# Reading a Nanobody Interface: Notes on a Helical Target

The target is the N-terminal domain-containing protein of the transcription regulator TrmB, from a Thermoplasmata archaeon.

Target sequence: MEEELCRDIIKKMLNLKDLDVVVYKNLLRLRRKVKVNDLSHIVGRDRSTVQRSLNRLVKAGLCRKEKRIMRNGGYYYIYSVKEAEEIRDIIEKCLEEWYTKIKTKLLEGEEFLS

Starting nanobody, with residues numbered sequentially along the chain: EVQLVESGGGLVQAGGSLRLSCAASGSIASVYAAGWYRQAPGKQRVVVASIFRSGNTVYSNSVKGRFTISRDNAKNTVYLQMNSLKPEDTAVYYCWLDPEPFRAYWGQGTQVTVSS

This is the structural model for those sequences.
């Protein structure tokens, strides 16, 4: 994982809204792929509001977005959560990359003081 | 108290290989991270490779693809396999072990000299 992409994912996770937590928890409970309309009904919020929440969750790396093609040539999207283990592994690798960079900086500081 | 003993340094021609070993006096199975840093004459210390309790590894860009860090928990030993060595890899290499984040033990260092 490139360092810049890793940093962007962490920043987006930290900027989620309260609604995003509600949407995410409902997706976790459902344990299936859903359309925005289905989730709007379950959450009790209008489609545009839930769509914006899903977009934030996808950009933060918590949810998958998959395109489906309809028979008439149109399309729609379905959404699902990533497995908790997968999210944990992404975050862990990011933190390990930062740890290595920080350790180099601390070694420089120790030489300054000696 | 953990003691670290490095070995495997020496003089090698450019393009050659060396394997550094770092033997720990105690168990390394549960340590948070271990790795190697190096210091060339007149240069700052830099971490070149890290290995984490997770099994994940991180390398500096200057050694990525050429160096491989590994560990053998049964032998309480951390290794650095250095391939395709270049004169700019000349440095003293130090093993480090962090049983907890940022609580380091260090070895005495081993000299690696790469001749052109």
């Amino acid at each position: 994982m490139e360092e810049e992409l890793c940093r962007d994912i962490i920043k987006k996770m930290l900027n989620l809204k309260d609604l995003d937590v509600v949407v995410y928890k409902n997706l976790l409970r459902l344990r299936r792929k859903v359309k925005v309309n289905d989730l709007s009904h379950i959450v009790g919020r209008d489609r545009s509001t839930v769509q914006r929440s899903l977009n934030r969750l996808v950009k933060a790396g918590l949810c998958r977005k998959e395109k489906r093609i309809m028979r008439n040539g149109g399309y729609y999207y379905i959404y699902s959560v990533k497995e908790a283990e997968e999210i944990r592994d992404i975050i862990e690798k990011c933190l390990e990359e930062w740890y290595t960079k920080i350790k180099t900086k601390l070694l420089e500081g120790e030489e300054f003081l000696s | 108290e953990v003691q670290l003993v490095e070995s495997g340094g020496g003089l090698v021609q450019a393009g050659g290989s060396l394997r550094l070993s770092c033997a720990a006096s105690g168990s390394i199975a549960s340590v948070y991270a271990a790795g190697w840093y190096r210091q060339a004459p007149g240069k700052q210390r830099v971490v070149v490779a890290s290995i984490f309790r997770s099994g994940n590894t991180v390398y500096s860009n200057s050694v990525k693809g050429r160096f491989t860090i590994s560990r053998d928990n049964a032998k309480n030993t951390v290794y650095l396999q250095m391939n395709s060595l270049k004169p700019e890899d000349t440095a003293v290499y130090y093993c480090w072990l962090d049983p907890e984040p940022f609580r380091a033990y260090w070895g005495q260092g081993t000299q690696v000299t790469v001749s052109s």

The structures here, and every verdict on binding, came from computation and not from laboratory measurement.

## CDR1, CDR2 and the target's Tyr99

The first variant carried Tyr32Phe, in CDR1. The substitution reduced predicted affinity for the target. In the starting design, Tyr32 lay against the target's Tyr99. Phenylalanine keeps the aromatic ring and loses only the hydroxyl, so that polar group may have mattered, but the variant's modelled pose was too uncertain to show how. The starting design remained the running best.

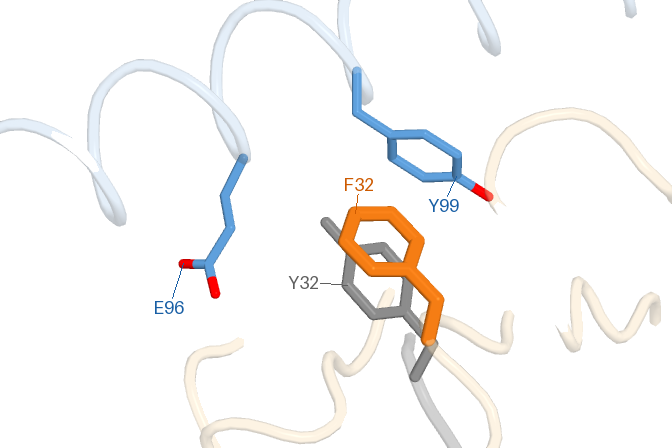
Close-up of Tyr32Phe, with the old side chain in gray, the new one in orange and the target's Glu96 and Tyr99 in blue. Only one of the repeated predictions is pictured each time, with dashes for its possible hydrogen bonds; the text goes by what most predictions agree on, which may be fewer bonds.

Next came Pro101Leu, in CDR3. Of the two, the running best and the Pro101Leu variant, the better predicted binder was the running best. Pro101 had made only marginal contact with the target's Tyr99, so little was there to lose. Leucine offers a larger greasy side chain, but its position could not be modelled reliably, and the contacts leave the result unexplained. The mutation was dropped.

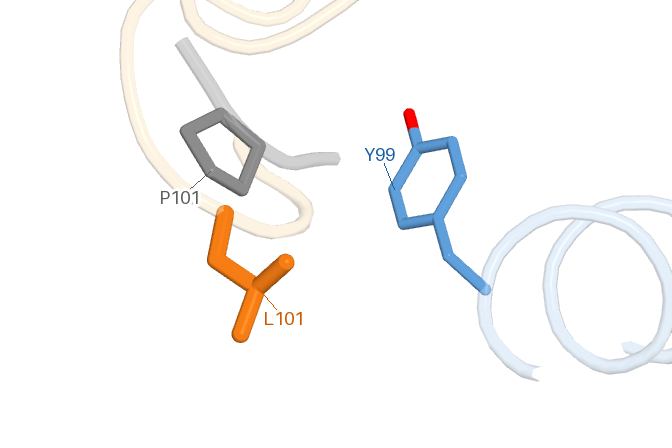
Close-up of Pro101Leu, with the target's Tyr99.

Let's talk about Asn56Lys, in CDR2. It was predicted to hurt binding to the target, and by a large margin. Asn56 had rested on the target's Lys93 and Glu96 and formed a hydrogen bond with Glu96. Lysine could in principle have paired with that glutamate, but it also brought a positive charge close to Lys93, and repulsion there is a reasonable inference. No dependable pose was available to check it. The running best was unchanged.

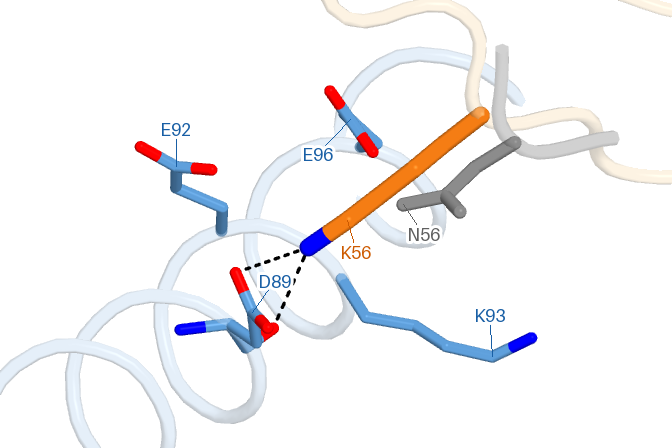
Close-up of Asn56Lys, with the target's Asp89, Glu92, Lys93 and Glu96.

The fourth variant joined CDR1 and CDR3: Tyr32Glu/Phe102Tyr. Versus the running best, it was probably the weaker binder, by prediction. Tyr32 had contacted the target's Tyr99. Phe102 had touched Tyr99, Ile102 and Leu106, and its backbone had hydrogen-bonded to Tyr99. Glutamate gives up the aromatic ring at position 32, while tyrosine adds a hydroxyl at a largely greasy contact. Either change could have been the costly one, and the uncertain pose did not separate them. Neither was kept.

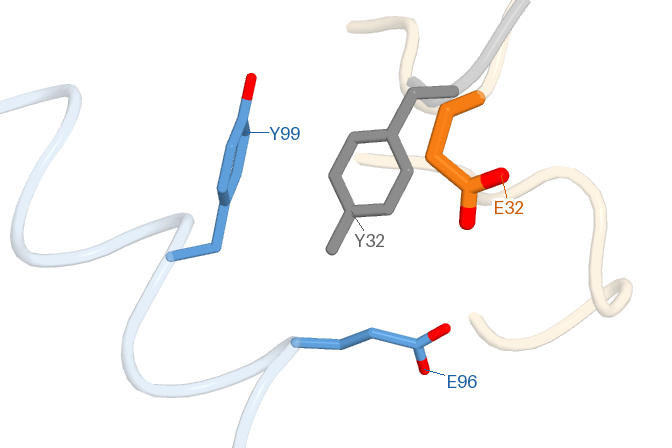
Close-up of Tyr32Glu, laid onto the earlier design's pose, with the target's Glu96 and Tyr99.

## Along CDR3

The next variant paired a CDR2 mutation with a CDR3 mutation: Arg53Ser/Ala104Ser. As far as binding the target went, the pair was predicted to be beneficial. Residue 53 had no steady target contact before or after. At 104, alanine had only grazed the target's Lys103, whereas serine formed a hydrogen bond with it. Elsewhere, Tyr32 gained contact with Lys25, Pro101 with Val22 and Phe102 with Asp18, while Phe102 lost Leu106. The new polar contact may have helped, but the two mutations arrived together and the credit could not be divided. Both were carried forward into a new running best.

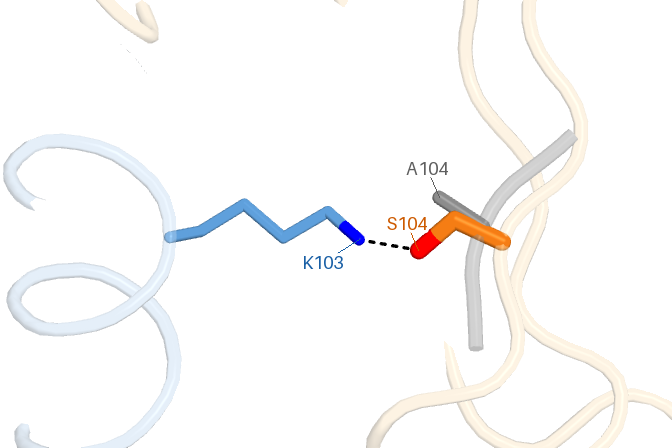
Close-up of Ala104Ser, with the old binder laid onto the new pose and the target's Lys103 shown.

Asp98Tyr followed, also in CDR3. The substitution greatly reduced predicted affinity for the target. Asp98 had done several jobs: a salt bridge with the target's Lys103, plus a hydrogen bond and packing against Tyr99. Tyrosine has no negative charge to offer Lys103, which probably explains much of the loss, though its own contacts could not be modelled with confidence. Asp98 stayed.

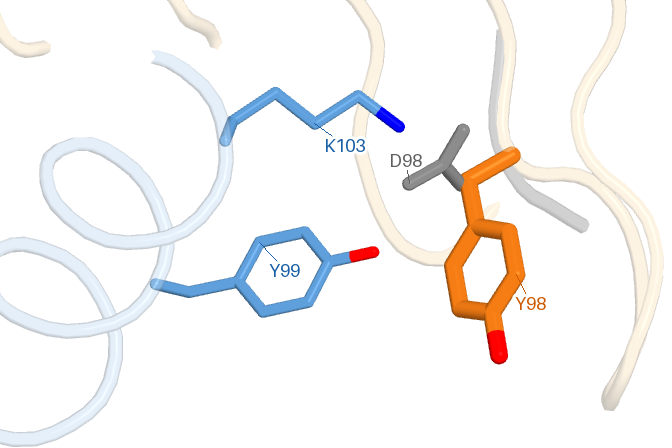
Close-up of Asp98Tyr, laid onto the earlier design's pose, with the target's Tyr99 and Lys103.

Then came Arg103Asn, further along the same loop. Of the two, the running best and the Arg103Asn variant, the better predicted binder was the variant. Neither arginine nor asparagine held a steady target contact, so any benefit was indirect. In the new model, the binder's Glu100 formed a salt bridge with the target's Lys25 and Phe102 regained Leu106, while Val47 lost its packing on Lys103. Removing a positive charge from a loop that faces target lysines is a plausible reason. Asn103 joined the running best.

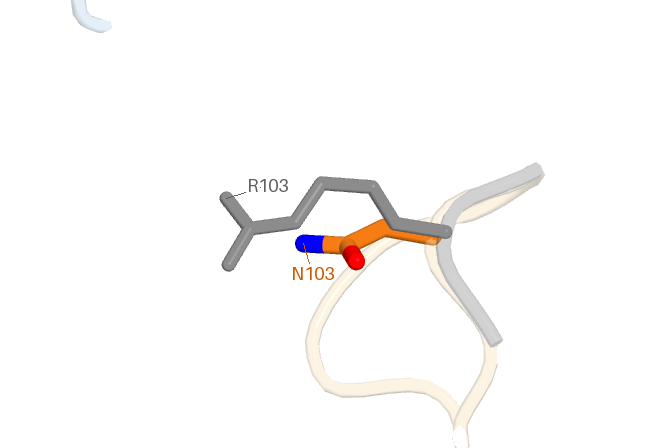
Close-up of Arg103Asn, where no target residue is close enough to be drawn.

Let's talk about Phe102His. It was predicted to hurt binding to the target. Phe102 had packed on the target's Asp18, Val21, Tyr99, Leu106 and Leu113. Histidine kept the backbone hydrogen bond to Tyr99 and gained one to Asp18, but lost the packing. The salt bridge between the binder's Glu100 and Lys25 also disappeared, despite small gains from Ala33, Gln44 and Val46. The likeliest reading is that a more polar ring suits this greasy patch poorly. Phe102 was retained.

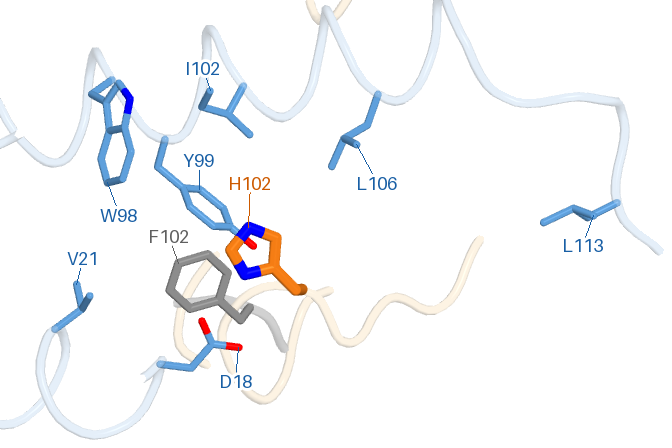
Close-up of Phe102His, with the target's Asp18, Val21, Trp98, Tyr99, Ile102, Leu106 and Leu113.

## Loops in combination

Two mutations seen earlier now appeared together on the running best: Tyr32Phe/Pro101Leu. Versus the running best, the variant was probably the weaker binder, with a large predicted drop. Phe32 still touched the target's Lys25 and Tyr99, as Tyr32 had. Leu101 reached Asp18 and Val21 and kept Val22 and Tyr99, but lost Lys25. Meanwhile Glu100 lost its salt bridge with Lys25, a possible contributor. The pair alone could not show which mutation was responsible, and both were set aside.

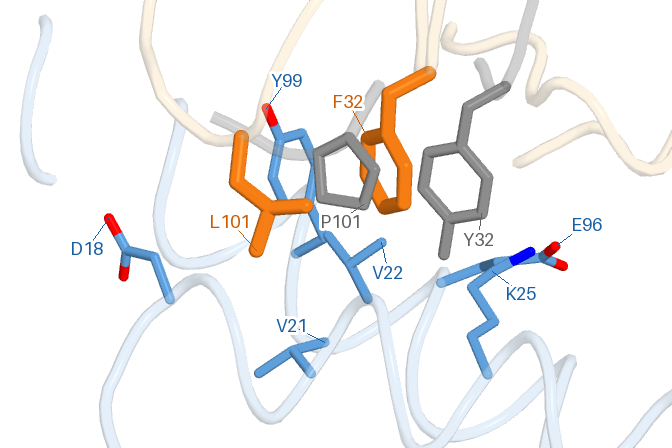
Close-up of Tyr32Phe/Pro101Leu, with the target's Asp18, Val21, Val22, Lys25, Glu96 and Tyr99.

The next pair was Phe52Leu/Asp98Glu, in CDR2 and CDR3. As far as binding the target went, it was predicted to be strongly detrimental. Phe52 had packed on the target's Glu96 and Tyr99, and Asp98 had bonded to Tyr99 and Lys103. Leucine is greasy but not aromatic; glutamate keeps the charge on a longer side chain. Either difference might have hurt, but no trustworthy pose showed which. The running best stood.

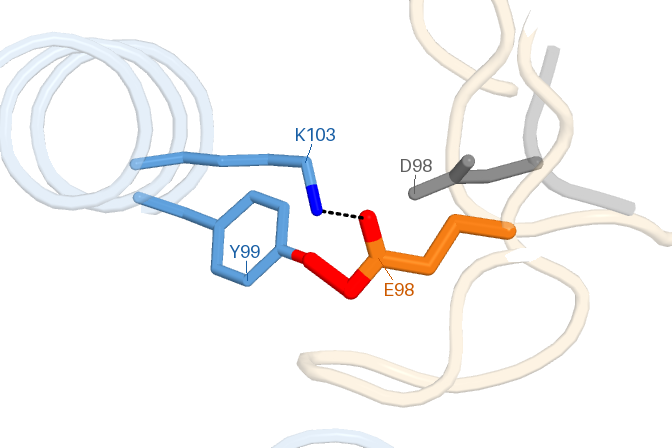
Close-up of Asp98Glu, with the target's Tyr99 and Lys103.

Asp98Gly/Phe102Tyr changed two CDR3 positions. The substitutions greatly reduced predicted affinity for the target. Glycine has no side chain with which to replace Asp98's salt bridge to the target's Lys103, so that loss probably contributed. Tyrosine replaced the phenylalanine that had packed among Val21, Leu106 and Leu113, and its share of the damage is unknown. The pose was again unreliable, and neither mutation was kept.

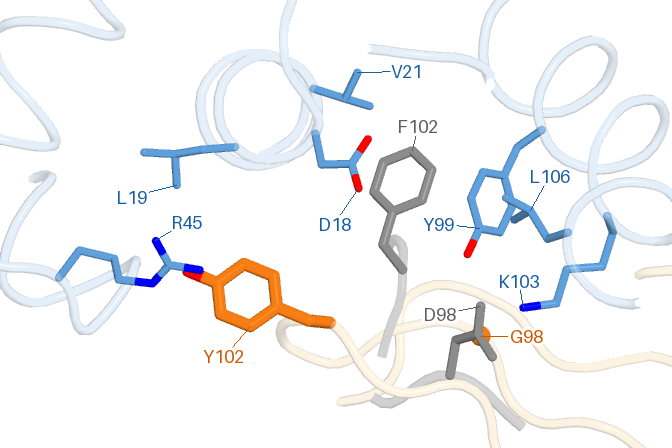
Close-up of Asp98Gly/Phe102Tyr, laid onto the earlier design's pose, with the target's Asp18, Leu19, Val21, Arg45, Tyr99, Lys103 and Leu106.

## CDR2 beside the target's Glu96

Ser54Asn was a single CDR2 mutation. Of the two, the running best and the Ser54Asn variant, the better predicted binder was the running best, by a wide margin. Ser54 had hydrogen-bonded to the target's Glu96; Asn54 held no steady contact. The whole pose shifted. Tyr32 lost Lys25, Tyr37 lost Leu107, and Ser50 exchanged its hydrogen bond to Thr100 for one to the backbone of Lys103. Asparagine is also polar, so its larger size may be what fitted badly. Ser54 stayed.

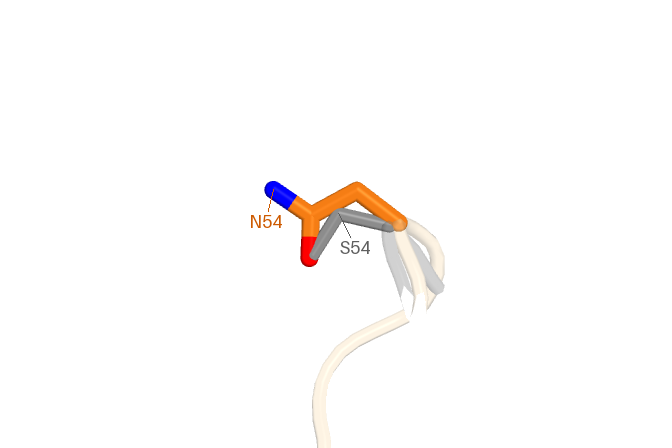
Close-up of Ser54Asn, with the old binder laid onto the new pose and no target residue close enough to be drawn.

Let's talk about Ser54Trp, at the same position. It was predicted to hurt binding to the target severely. Tryptophan kept a hydrogen bond to the target's Glu96 and added packing on Lys25, Arg29 and Glu96. Yet Tyr32 lost Lys25, Ser53 lost its hydrogen bond to Arg29, and Asn56 lost Lys93. A side chain this bulky may have gained its contacts at its neighbours' expense. The mutation was not carried forward.

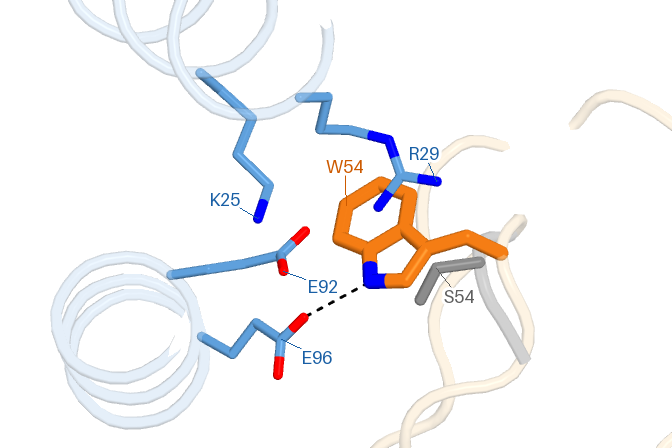
Close-up of Ser54Trp, with the old binder laid onto the new pose and the target's Lys25, Arg29, Glu92 and Glu96 shown.

## CDR3 and its neighbours

Asp98Glu/Glu100Ile altered two acidic residues in CDR3. Versus the running best, the variant was probably much the weaker binder, by prediction. Asp98 had bridged to the target's Lys103 and Glu100 to Lys25. Isoleucine carries no charge and cannot make that second bridge, a likely cost, while the effect of lengthening residue 98 could not be separated from it. The modelled pose was not dependable. Both original residues remained.

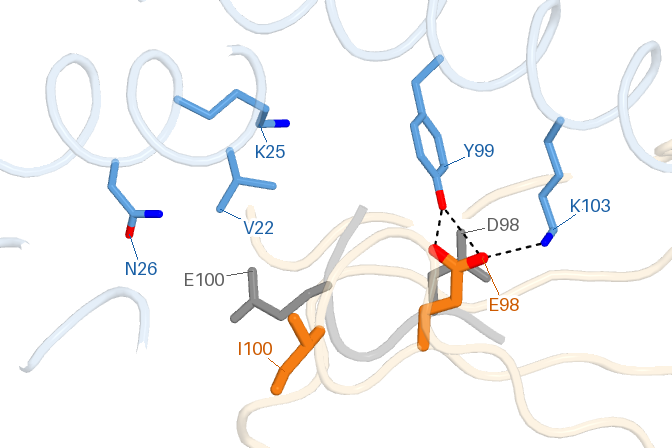
Close-up of Asp98Glu/Glu100Ile, with the target's Val22, Lys25, Asn26, Tyr99 and Lys103.

Ser53Gly/Phe102Tyr combined CDR2 and CDR3 again. As far as binding the target went, the pair was predicted to be detrimental. Ser53 had hydrogen-bonded to the target's Arg29, which Gly53 only just reached. Tyr102 kept its backbone bond to Tyr99 and much of its packing, but lost Val21 and Leu113. The Glu100 salt bridge with Lys25 also went. Glycine's missing side chain and tyrosine's added polarity are both candidate causes, and the running best did not change.

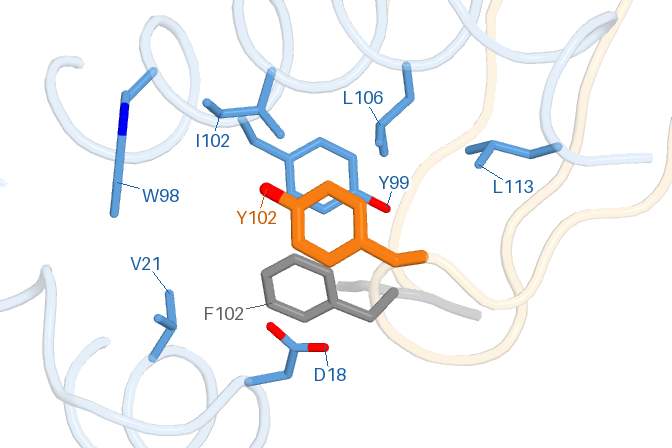
Close-up of Phe102Tyr, with the target's Asp18, Val21, Trp98, Tyr99, Ile102, Leu106 and Leu113.

Ser104Ala restored the starting residue at one CDR3 position. The substitution was neutral with respect to predicted affinity for the target. The hydrogen bond to the target's Lys103 was lost, leaving a marginal contact, while Val47 gained packing on that lysine. The two changes may have offset each other. In this background, then, the serine's hydrogen bond did not appear decisive. Ser104 was kept in the running best.

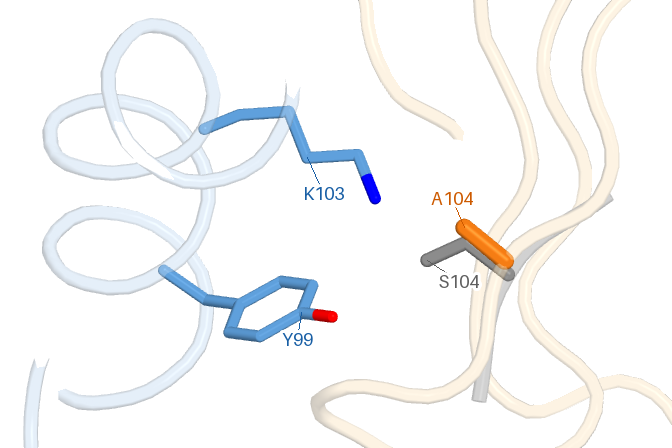
Close-up of Ser104Ala, with the target's Tyr99 and Lys103.

Tyr32Met returned to CDR1. Of the two, the running best and the Tyr32Met variant, the better predicted binder was clearly the running best. Met32 still touched the target's Tyr99 but lost Lys25, and Glu100 lost its salt bridge with Lys25 as well. New contacts from Gln44, Val46 and Val47 did not make up the difference. Methionine is greasy but lacks both the ring and the hydroxyl, which may be why it served poorly. Tyr32 stayed.

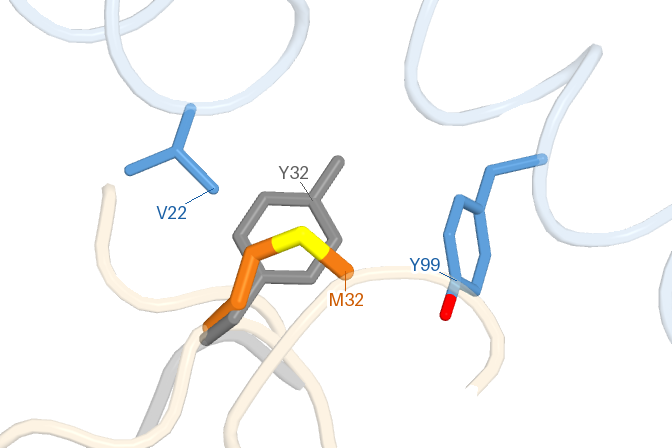
Close-up of Tyr32Met, with the old binder laid onto the new pose and the target's Val22 and Tyr99 shown.

Let's talk about Pro101Leu, now alone on the running best. It was predicted to help binding to the target. Leu101 kept Pro101's contacts with the target's Val22, Lys25 and Tyr99 and added Val21. Val47 gained packing on Lys103 and a backbone hydrogen bond to Thr104, while Tyr32 lost Tyr99. A larger greasy side chain plausibly suits the valines. The same mutation had looked worse in the starting design, so its value depended on its surroundings. Leu101 was carried forward.

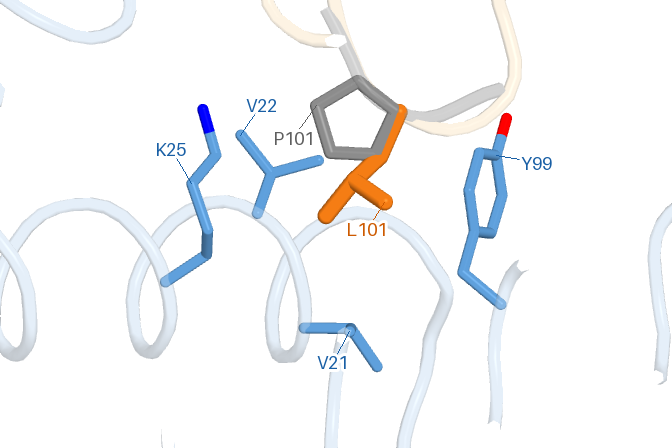
Close-up of Pro101Leu, with the target's Val21, Val22, Lys25 and Tyr99.

The overall best was this last variant, carrying Arg53Ser, Pro101Leu, Arg103Asn and Ala104Ser. It was predicted to bind far better than the starting design.

Final nanobody sequence: EVQLVESGGGLVQAGGSLRLSCAASGSIASVYAAGWYRQAPGKQRVVVASIFSSGNTVYSNSVKGRFTISRDNAKNTVYLQMNSLKPEDTAVYYCWLDPELFNSYWGQGTQVTVSS

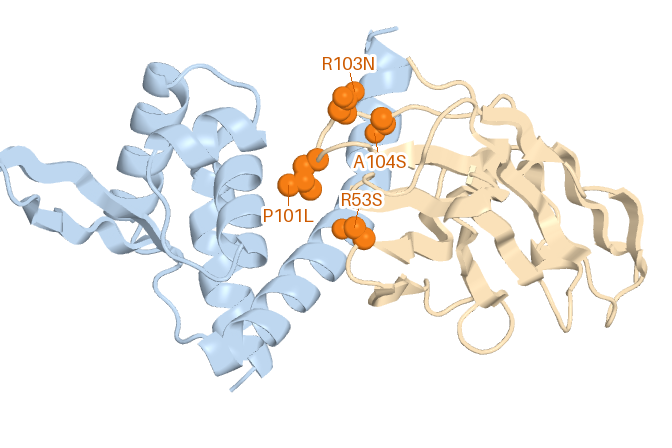
The whole final complex, with the target in pale blue, the binder in pale orange and the side chains that differ from the start as orange spheres.

## What this target wants from a binder

The predictions favored a CDR3 that mixes acidic and greasy side chains. Asp98 faced the target's Lys103 and Tyr99, and tyrosine there was heavily penalized; glutamate and glycine fared badly too, but only in pairs. Glu100 bridged to Lys25, and its one replacement, isoleucine, was also tested only in a pair. Phe102 filled a largely greasy patch. Histidine alone weakened the prediction, while tyrosine was never tried by itself. Leu101 helped beside Val21 and Val22, but only in the later background.

Position 32 favored tyrosine. Phenylalanine lost out in the starting design, and again when it was the only difference from the final design. Methionine also failed, and glutamate did so in a pair.

In CDR2, the predictions favored a small serine at 54 and a neutral, polar asparagine at 56, both bonded to Glu96. Phe52 offered an aromatic contact, though its replacement was not isolated. Serine at 53 could reach Arg29, but its own contribution remains unsettled. At 104, serine and alanine were interchangeable.

What to avoid, on these predictions, is lysine at 56, bulk at 54 and the loss of acidic charge at 98. Arginine at 103 was also disfavored relative to asparagine, even without touching the target. New contacts alone were a poor guide: Trp54 gained several and still fell far behind.